Q: The target is ribosome-binding factor A from Candidatus Limadaptatus: MKIKFERINSELRKQISLVIGSEMKDPRVSERIVGVTKVSVTPDLRFAKVYLSVFGEDREEIFSVIKSSAGFIRARLRERVDMRLVPELHFVLDNTEQRAAGIEKILAGLDIPKEDDGSDDGE

The starting minibinder is: SKKIRRAFRKLLIELLRILLFLLRQYAFIHPGPAGEEKIRKYMIKEGKKLAKKFVKKYGKKFSKKEKKLFIKNGIKAAKLAIEYVKNQ

Here is the predicted structure of the unmutated complex.
């Protein structure tokens, strides 16, 4: 039971990510960094909650565009997944802070402009 | 100046947050060794693209040399992120 739903959720996350990333041609979406972070399908497979992370300005507008495109995304999913009934998609913004382990280590390997005055005013 | 150096560093941190997010998302879509070359090509392309976008949108106060450096860092950051995740 649990393994079956994890596989369905994982496959839906993958395919929804591909549709949003490669098949939505609205420049408001295609020019932004959008990711699907989680999918949670209901036990009867009729509905799927889709968690979106949107980077940058105008998050609410981008989210609204994706929400209004739910029918298009679902139709594209029907061609991508092996499901008799593709769930209806309900989008939610994922505001969870993403911990990015390794930032300091990678940053140490990058080239930062030379400090030119040595003053430390902190602000 | 110190203000420019701080702004440059802060913007690099934001670039890295997004690059690590993209790397993990794309690796989720294309798991295993079969996807490694796809991931590498994608990340280098996105690192450069994102760095150019950041310079255009947020880098007005950067010199021409600093803008070029930031874009070079976008490519380098993508490569280093791949290496970092690979070695975990």

A: All structures and effects described here come from computer prediction, not measurement.

Q: The first candidate is R5V+I29Q+K76P. Binder Arg5 contacts target Ile112, Pro113 and Glu115, Ile29 meets target Ser17 and Leu18, and Lys76 engages target Gly109, Leu110 and Asp111. Does this improve predicted binding, or is it a liability?

A: It's a large liability, with no reliable placement on the target. Proline may disrupt the binder's third helix, but the mutations can't be judged separately.

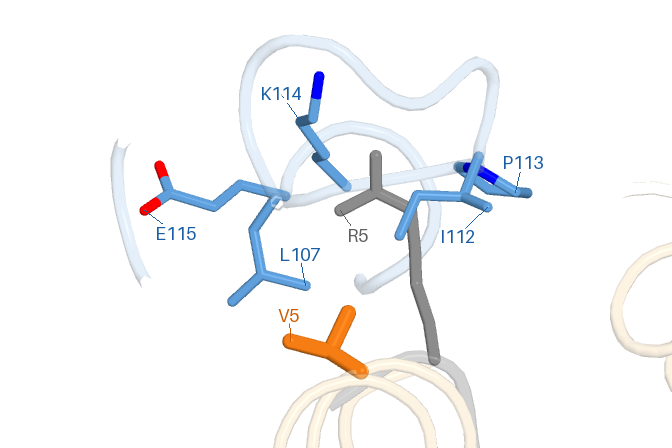
R5V near target Ile112, Pro113 and Glu115, with the old side chain gray, the new one orange and target residues blue. Each close-up shows one of several predicted models, with close polar atoms joined by dashes; the text counts only contacts that most of the models share.

Q: In the binder's first helix, Arg17 only grazes target Ile103. Is R17I a weaker or stronger partner?

A: Stronger, the model suggests. Ile17 rests against target Gln98 and Ile103, and a compact hydrophobic group probably suits this spot better than a long, charged one. This becomes the parent sequence.

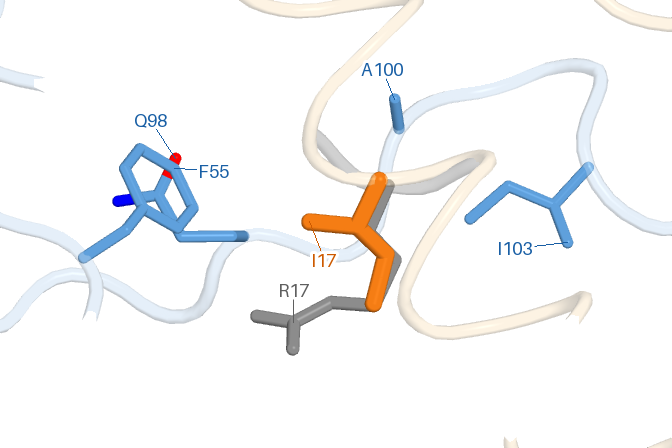
R17I near target Gln98 and Ile103.

Q: Binder Lys2 brushes target Glu115 and Asp120. Is K2R affinity-enhancing, affinity-reducing or neutral?

A: Neutral in the prediction, so the parent stays. Arg2 forms a salt bridge with target Glu115, perhaps too exposed to water to add much.

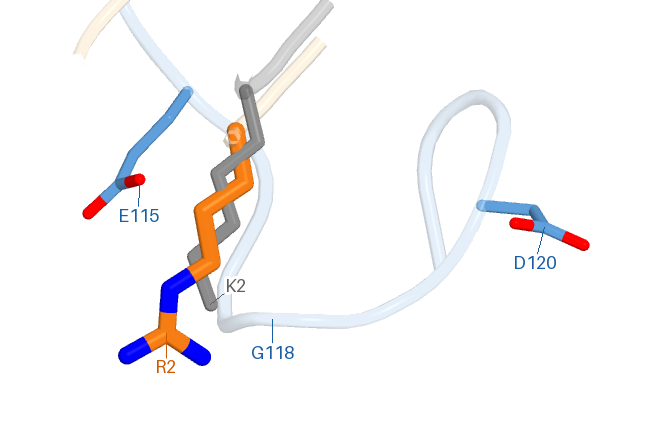
K2R near target Glu115 and Asp120.

Q: Binder Arg9 forms a salt bridge with target Glu104 and lies against Leu107 and Ile112. How does binding shift, if at all, with R9K?

A: It isn't predicted to shift. Lys9 loses the bridge but keeps both hydrophobic contacts, suggesting the bridge is dispensable. Arg9 stays.

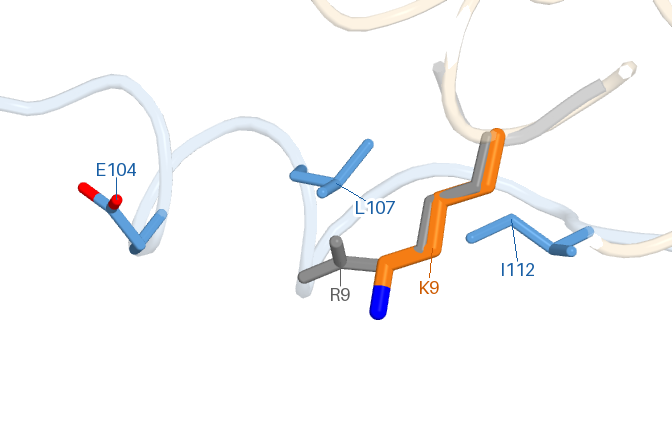
R9K near target Glu104, Leu107 and Ile112.

Q: Binder Ile13 sits against target Ile103 and Leu107. Is I13M better, worse or the same as the parent sequence?

A: Worse, as computed. Met13 only skims those residues, and binder Leu16 loses target Ile103. The flexible methionine seems to fit less snugly in this parent.

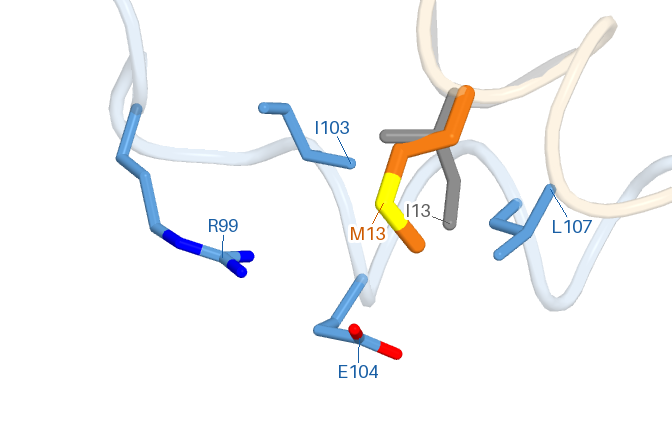
I13M near target Ile103 and Leu107.

Q: Binder Phe28 covers Ser10, Arg13 and Lys14 on a target helix. Does F28E help or hurt?

A: It hurts predicted binding. Glu28 forms a salt bridge with target Arg13 and still touches Lys14, but charge pairing apparently can't replace a broad ring lying across these long side chains.

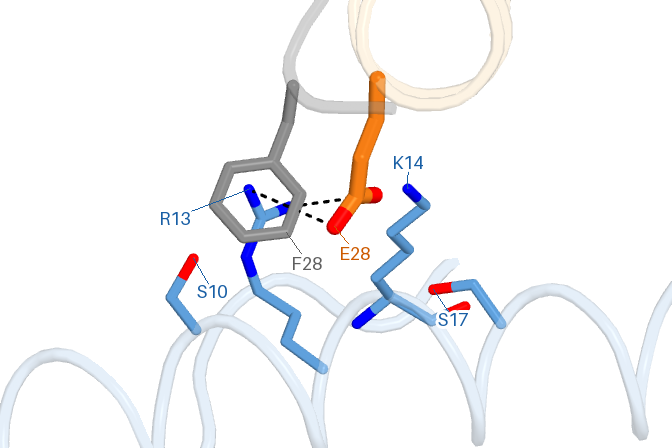
F28E near target Ser10, Arg13 and Lys14.

Q: Next is F8Y+I13H+L69V. Binder Phe8 touches target Ile112 and Pro113, Ile13 touches Ile103 and Leu107, and Leu69 touches Asp111 and Pro113. Weaker or stronger?

A: Much weaker, by prediction. Tyr8 and His13 keep those contacts, while Val69 loses target Pro113 and binder Arg9 loses target Leu107. Added polarity against hydrophobic residues could contribute, though no mutation is isolated.

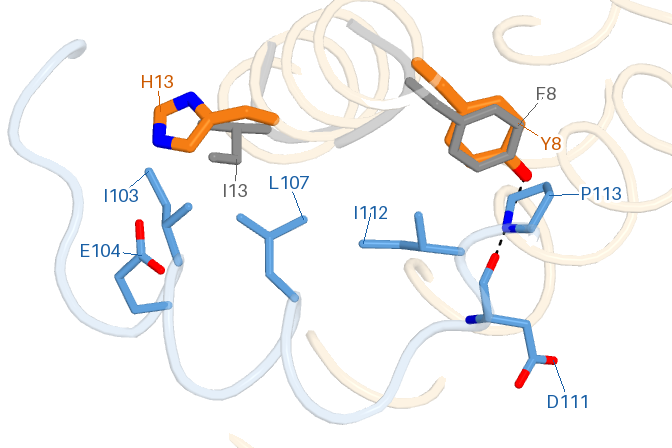
F8Y and I13H near target Ile103, Leu107, Ile112 and Pro113.

Q: In the current parent, Arg5 touches target Ile112 and hydrogen-bonds to the backbone of Pro113. How would you classify R5K?

A: Neutral for predicted affinity. Lys5 keeps target Ile112 without the hydrogen bond, so that bond seems to matter little. The parent is unchanged.

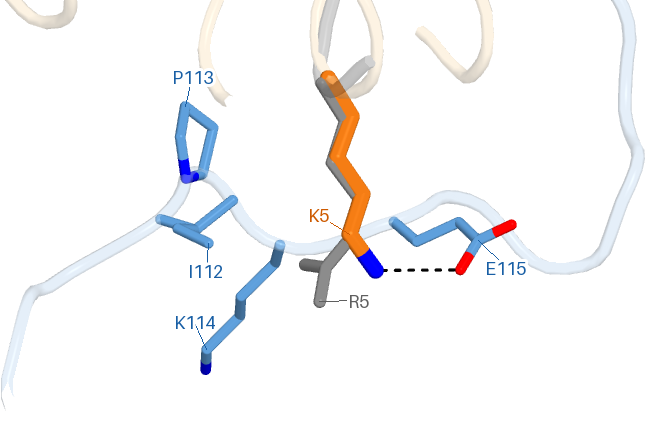
R5K near target Ile112 and Pro113.

Q: Ala77, in the binder's third helix, contacts target Leu110. Which way, if any, does A77I move binding?

A: Sharply downward in the model, which no longer settles on a trustworthy complex. There is probably too little room for a bulky, branched side chain.

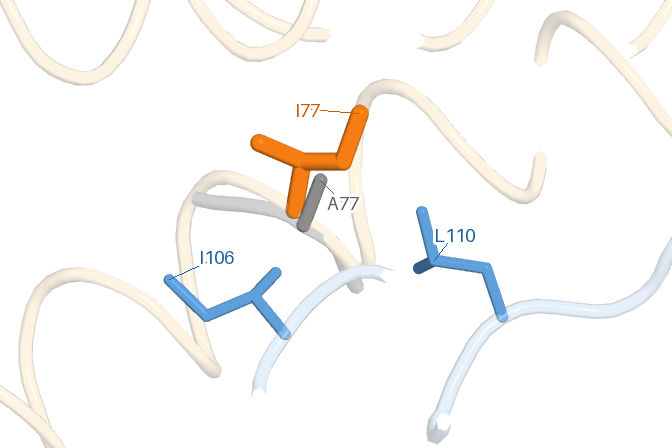
A77I near target Ile106 and Leu110.

Q: Binder Glu66 lies against target Pro113. How does E66F compare with the parent sequence?

A: It's predicted to be worse. Phe66 still touches target Pro113. Other contacts appear while binder Arg9 loses target Leu107, and these shifts don't clearly explain the decline.

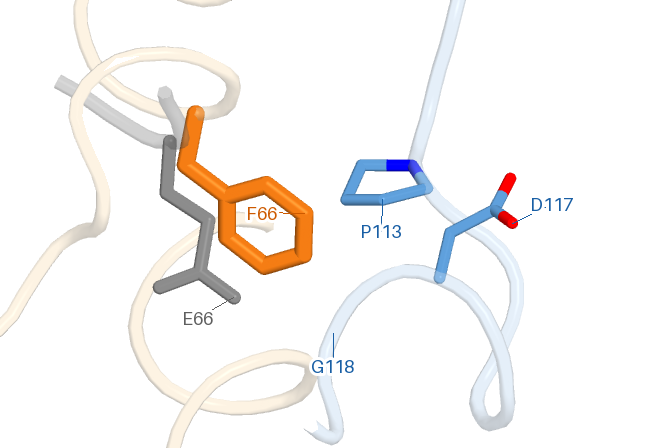
E66F near target Pro113 and Asp117.

Q: Lys57, in the binder's second helix, now makes only glancing contact with target Glu57. Is K57L an improvement or a liability?

A: A large predicted liability, leaving the binder's position uncertain. So faint a contact hardly explains that, though charge attraction or the binder's own fold might be involved.

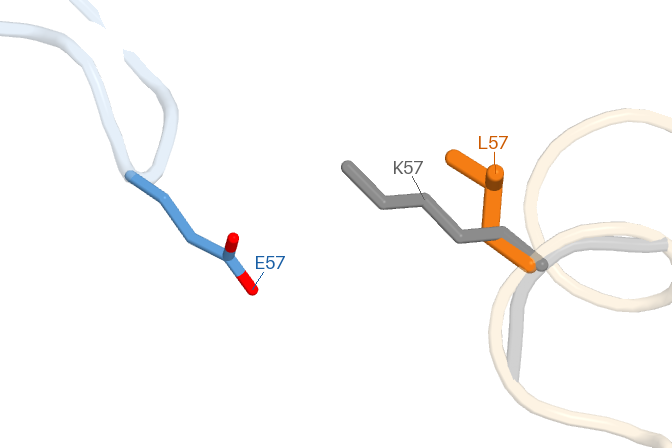
K57L near target Glu57, with the variant laid onto the earlier design's pose.

Q: Binder Ala81 is just within reach of target Ile106. Does A81N make a weaker or stronger partner?

A: Far weaker, the prediction indicates, with no dependable binding arrangement. A larger, polar side chain may crowd this spot or disturb the third helix.

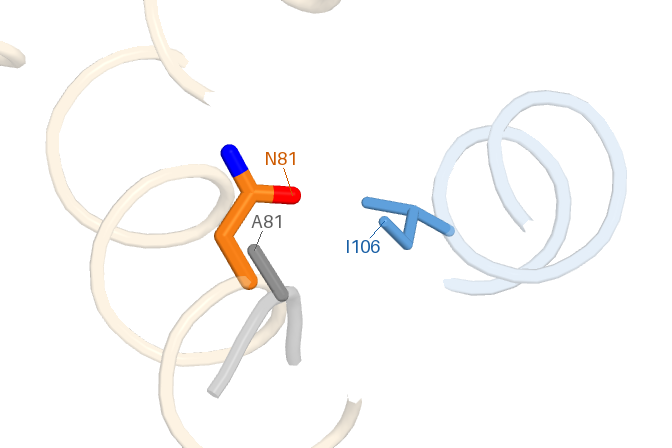
A81N near target Ile106.

Q: Consider I13M+L16V+L80M. Binder Ile13 contacts target Ile103 and Leu107, Leu16 contacts both plus Ile106, and Leu80 contacts Ile106 and Gly109. Enhancing, reducing or neutral?

A: Affinity-enhancing, as modelled, and it becomes the parent sequence. Met13 keeps target Leu107, Val16 keeps Ile103 and Ile106, and Met80 keeps both partners. Binder Ile17 gains target Glu97, while Leu20 trades target Ala100 for Gly102 and Ile103. Since I13M alone was unfavorable, its effect may depend on its neighbors, or the other mutations may outweigh it.

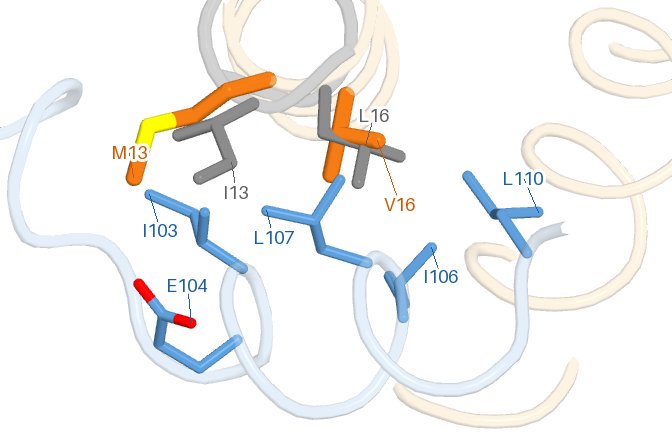
L16V and I13M near target Ile103, Ile106 and Leu107.

Q: Binder Ile29 now has no consistent target contact. Does binding shift with I29L?

A: It shifts upward in the prediction, making this the parent sequence. Leu29 reaches target Lys14, perhaps because branching farther from the backbone lets it meet the lysine's hydrocarbon stem.

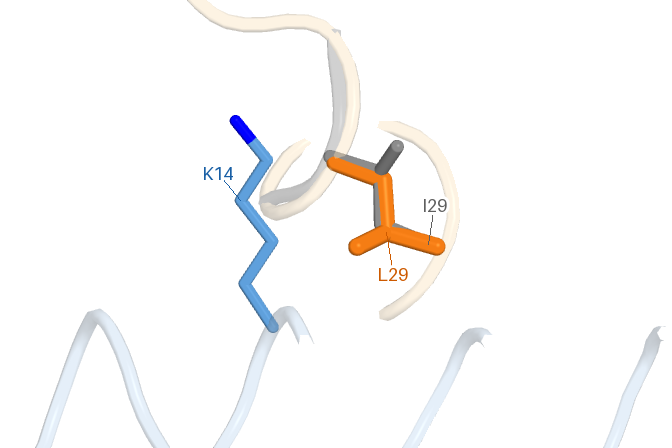
I29L near target Lys14.

Q: Take L12I+F28E+N73T. Binder Leu12 touches target Leu107 and Leu110, Phe28 covers Arg13 and Lys14, and Asn73 hydrogen-bonds to the backbone of Asp111. Better, worse or the same?

A: Much worse, as computed. Ile12 moves to target Ile112, Glu28 has no lasting contact, and Thr73 touches Leu110 without the hydrogen bond. Binder Arg5 and Arg9 lose their salt bridges. F28E was already unfavorable alone, but each mutation's share is unknown.

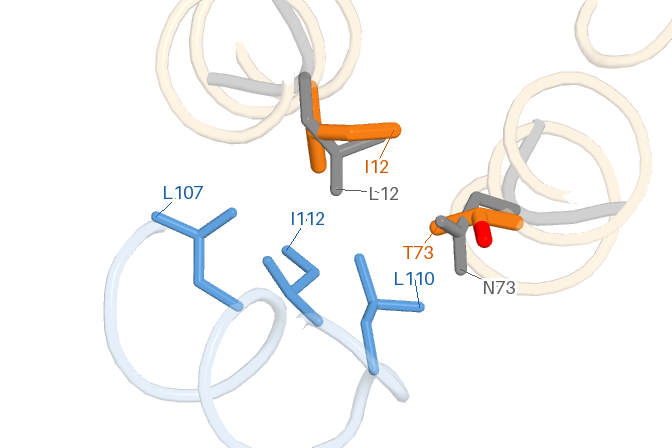
L12I and N73T near target Leu107, Leu110 and Ile112, with the old binder laid onto the new pose.

Q: With the parent's Phe28 lying over target Arg13 and Lys14, is F28D a gain or a liability?

A: A large predicted liability. Asp28 forms a salt bridge with target Arg13 but loses Lys14, and distant contacts of binder Arg5 and Ile17 slip. As with glutamate, charge seems a poor substitute for the ring's surface.

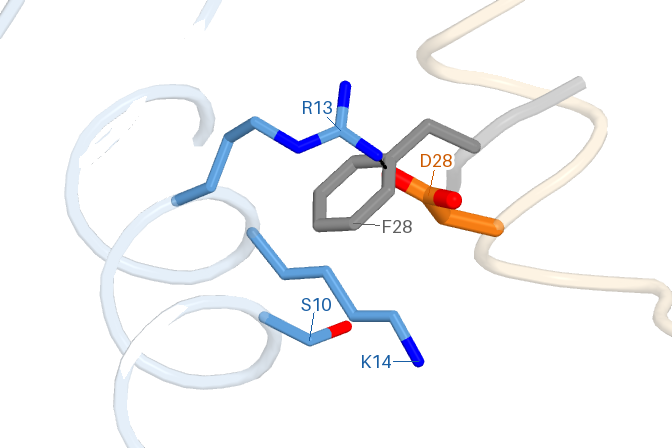
F28D near target Arg13 and Lys14.

Q: Binder Met80 rests against target Ile106 and Gly109. Is M80I weaker or stronger?

A: Neither, the model suggests. Ile80 keeps both contacts, so this position appears to accept different hydrophobic shapes. Met80 stays.

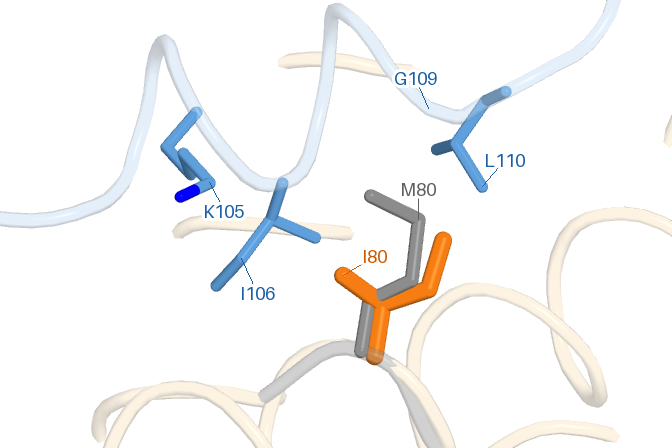
M80I near target Ile106 and Gly109.

Q: Binder Leu69 contacts target Asp111 and Pro113. Where does L69Y fall?

A: Neutral for predicted affinity, so Leu69 stays. Tyr69 keeps target Pro113 but loses Asp111, and its ring seems to add no net advantage.

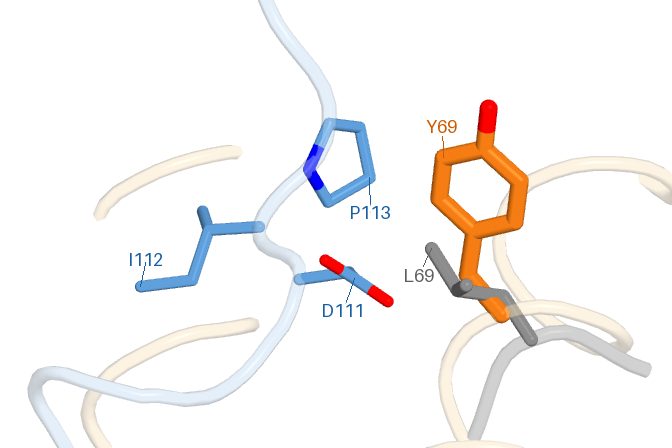
L69Y near target Asp111 and Pro113.

Q: Which design is best overall?

A: The one carrying I13M+L16V+R17I+I29L+L80M, predicted to bind far better than the start, with a confidently modelled interface: SKKIRRAFRKLLMELVIILLFLLRQYAFLHPGPAGEEKIRKYMIKEGKKLAKKFVKKYGKKFSKKEKKLFIKNGIKAAKMAIEYVKNQ

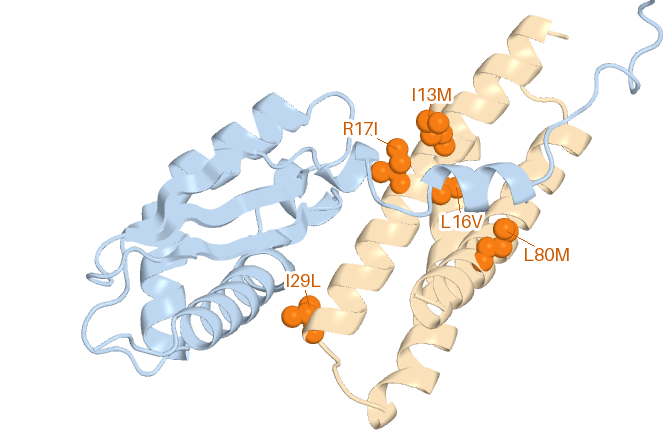
The final complex, with the target pale blue, the binder pale orange and side chains that differ from the start as orange spheres.

Q: What does this target want from a binder?

A: The predictions favor hydrophobic cover for target Ile103, Ile106, Leu107, Leu110 and Ile112, supplied by binder Phe8, Leu12, Met13, Val16, Ile17, Leu20 and Met80. They also favor Phe28 and Leu29 against the target's Arg13 and Lys14 region, and small alanines at binder positions 77 and 81.

Binder Phe21 lies across target strands, Gln25 hydrogen-bonds to target Arg13 and Val36, and Asn73 and Lys76 bond to the target backbone at Asp111 and Gly109, though none is tested alone. Lysine and arginine appear interchangeable at binder positions 2, 5 and 9.

The predictions argue against acids at binder position 28, phenylalanine at 66, leucine at 57, isoleucine at 77 and asparagine at 81. Here, close hydrophobic fit appears to count for more than extra salt bridges.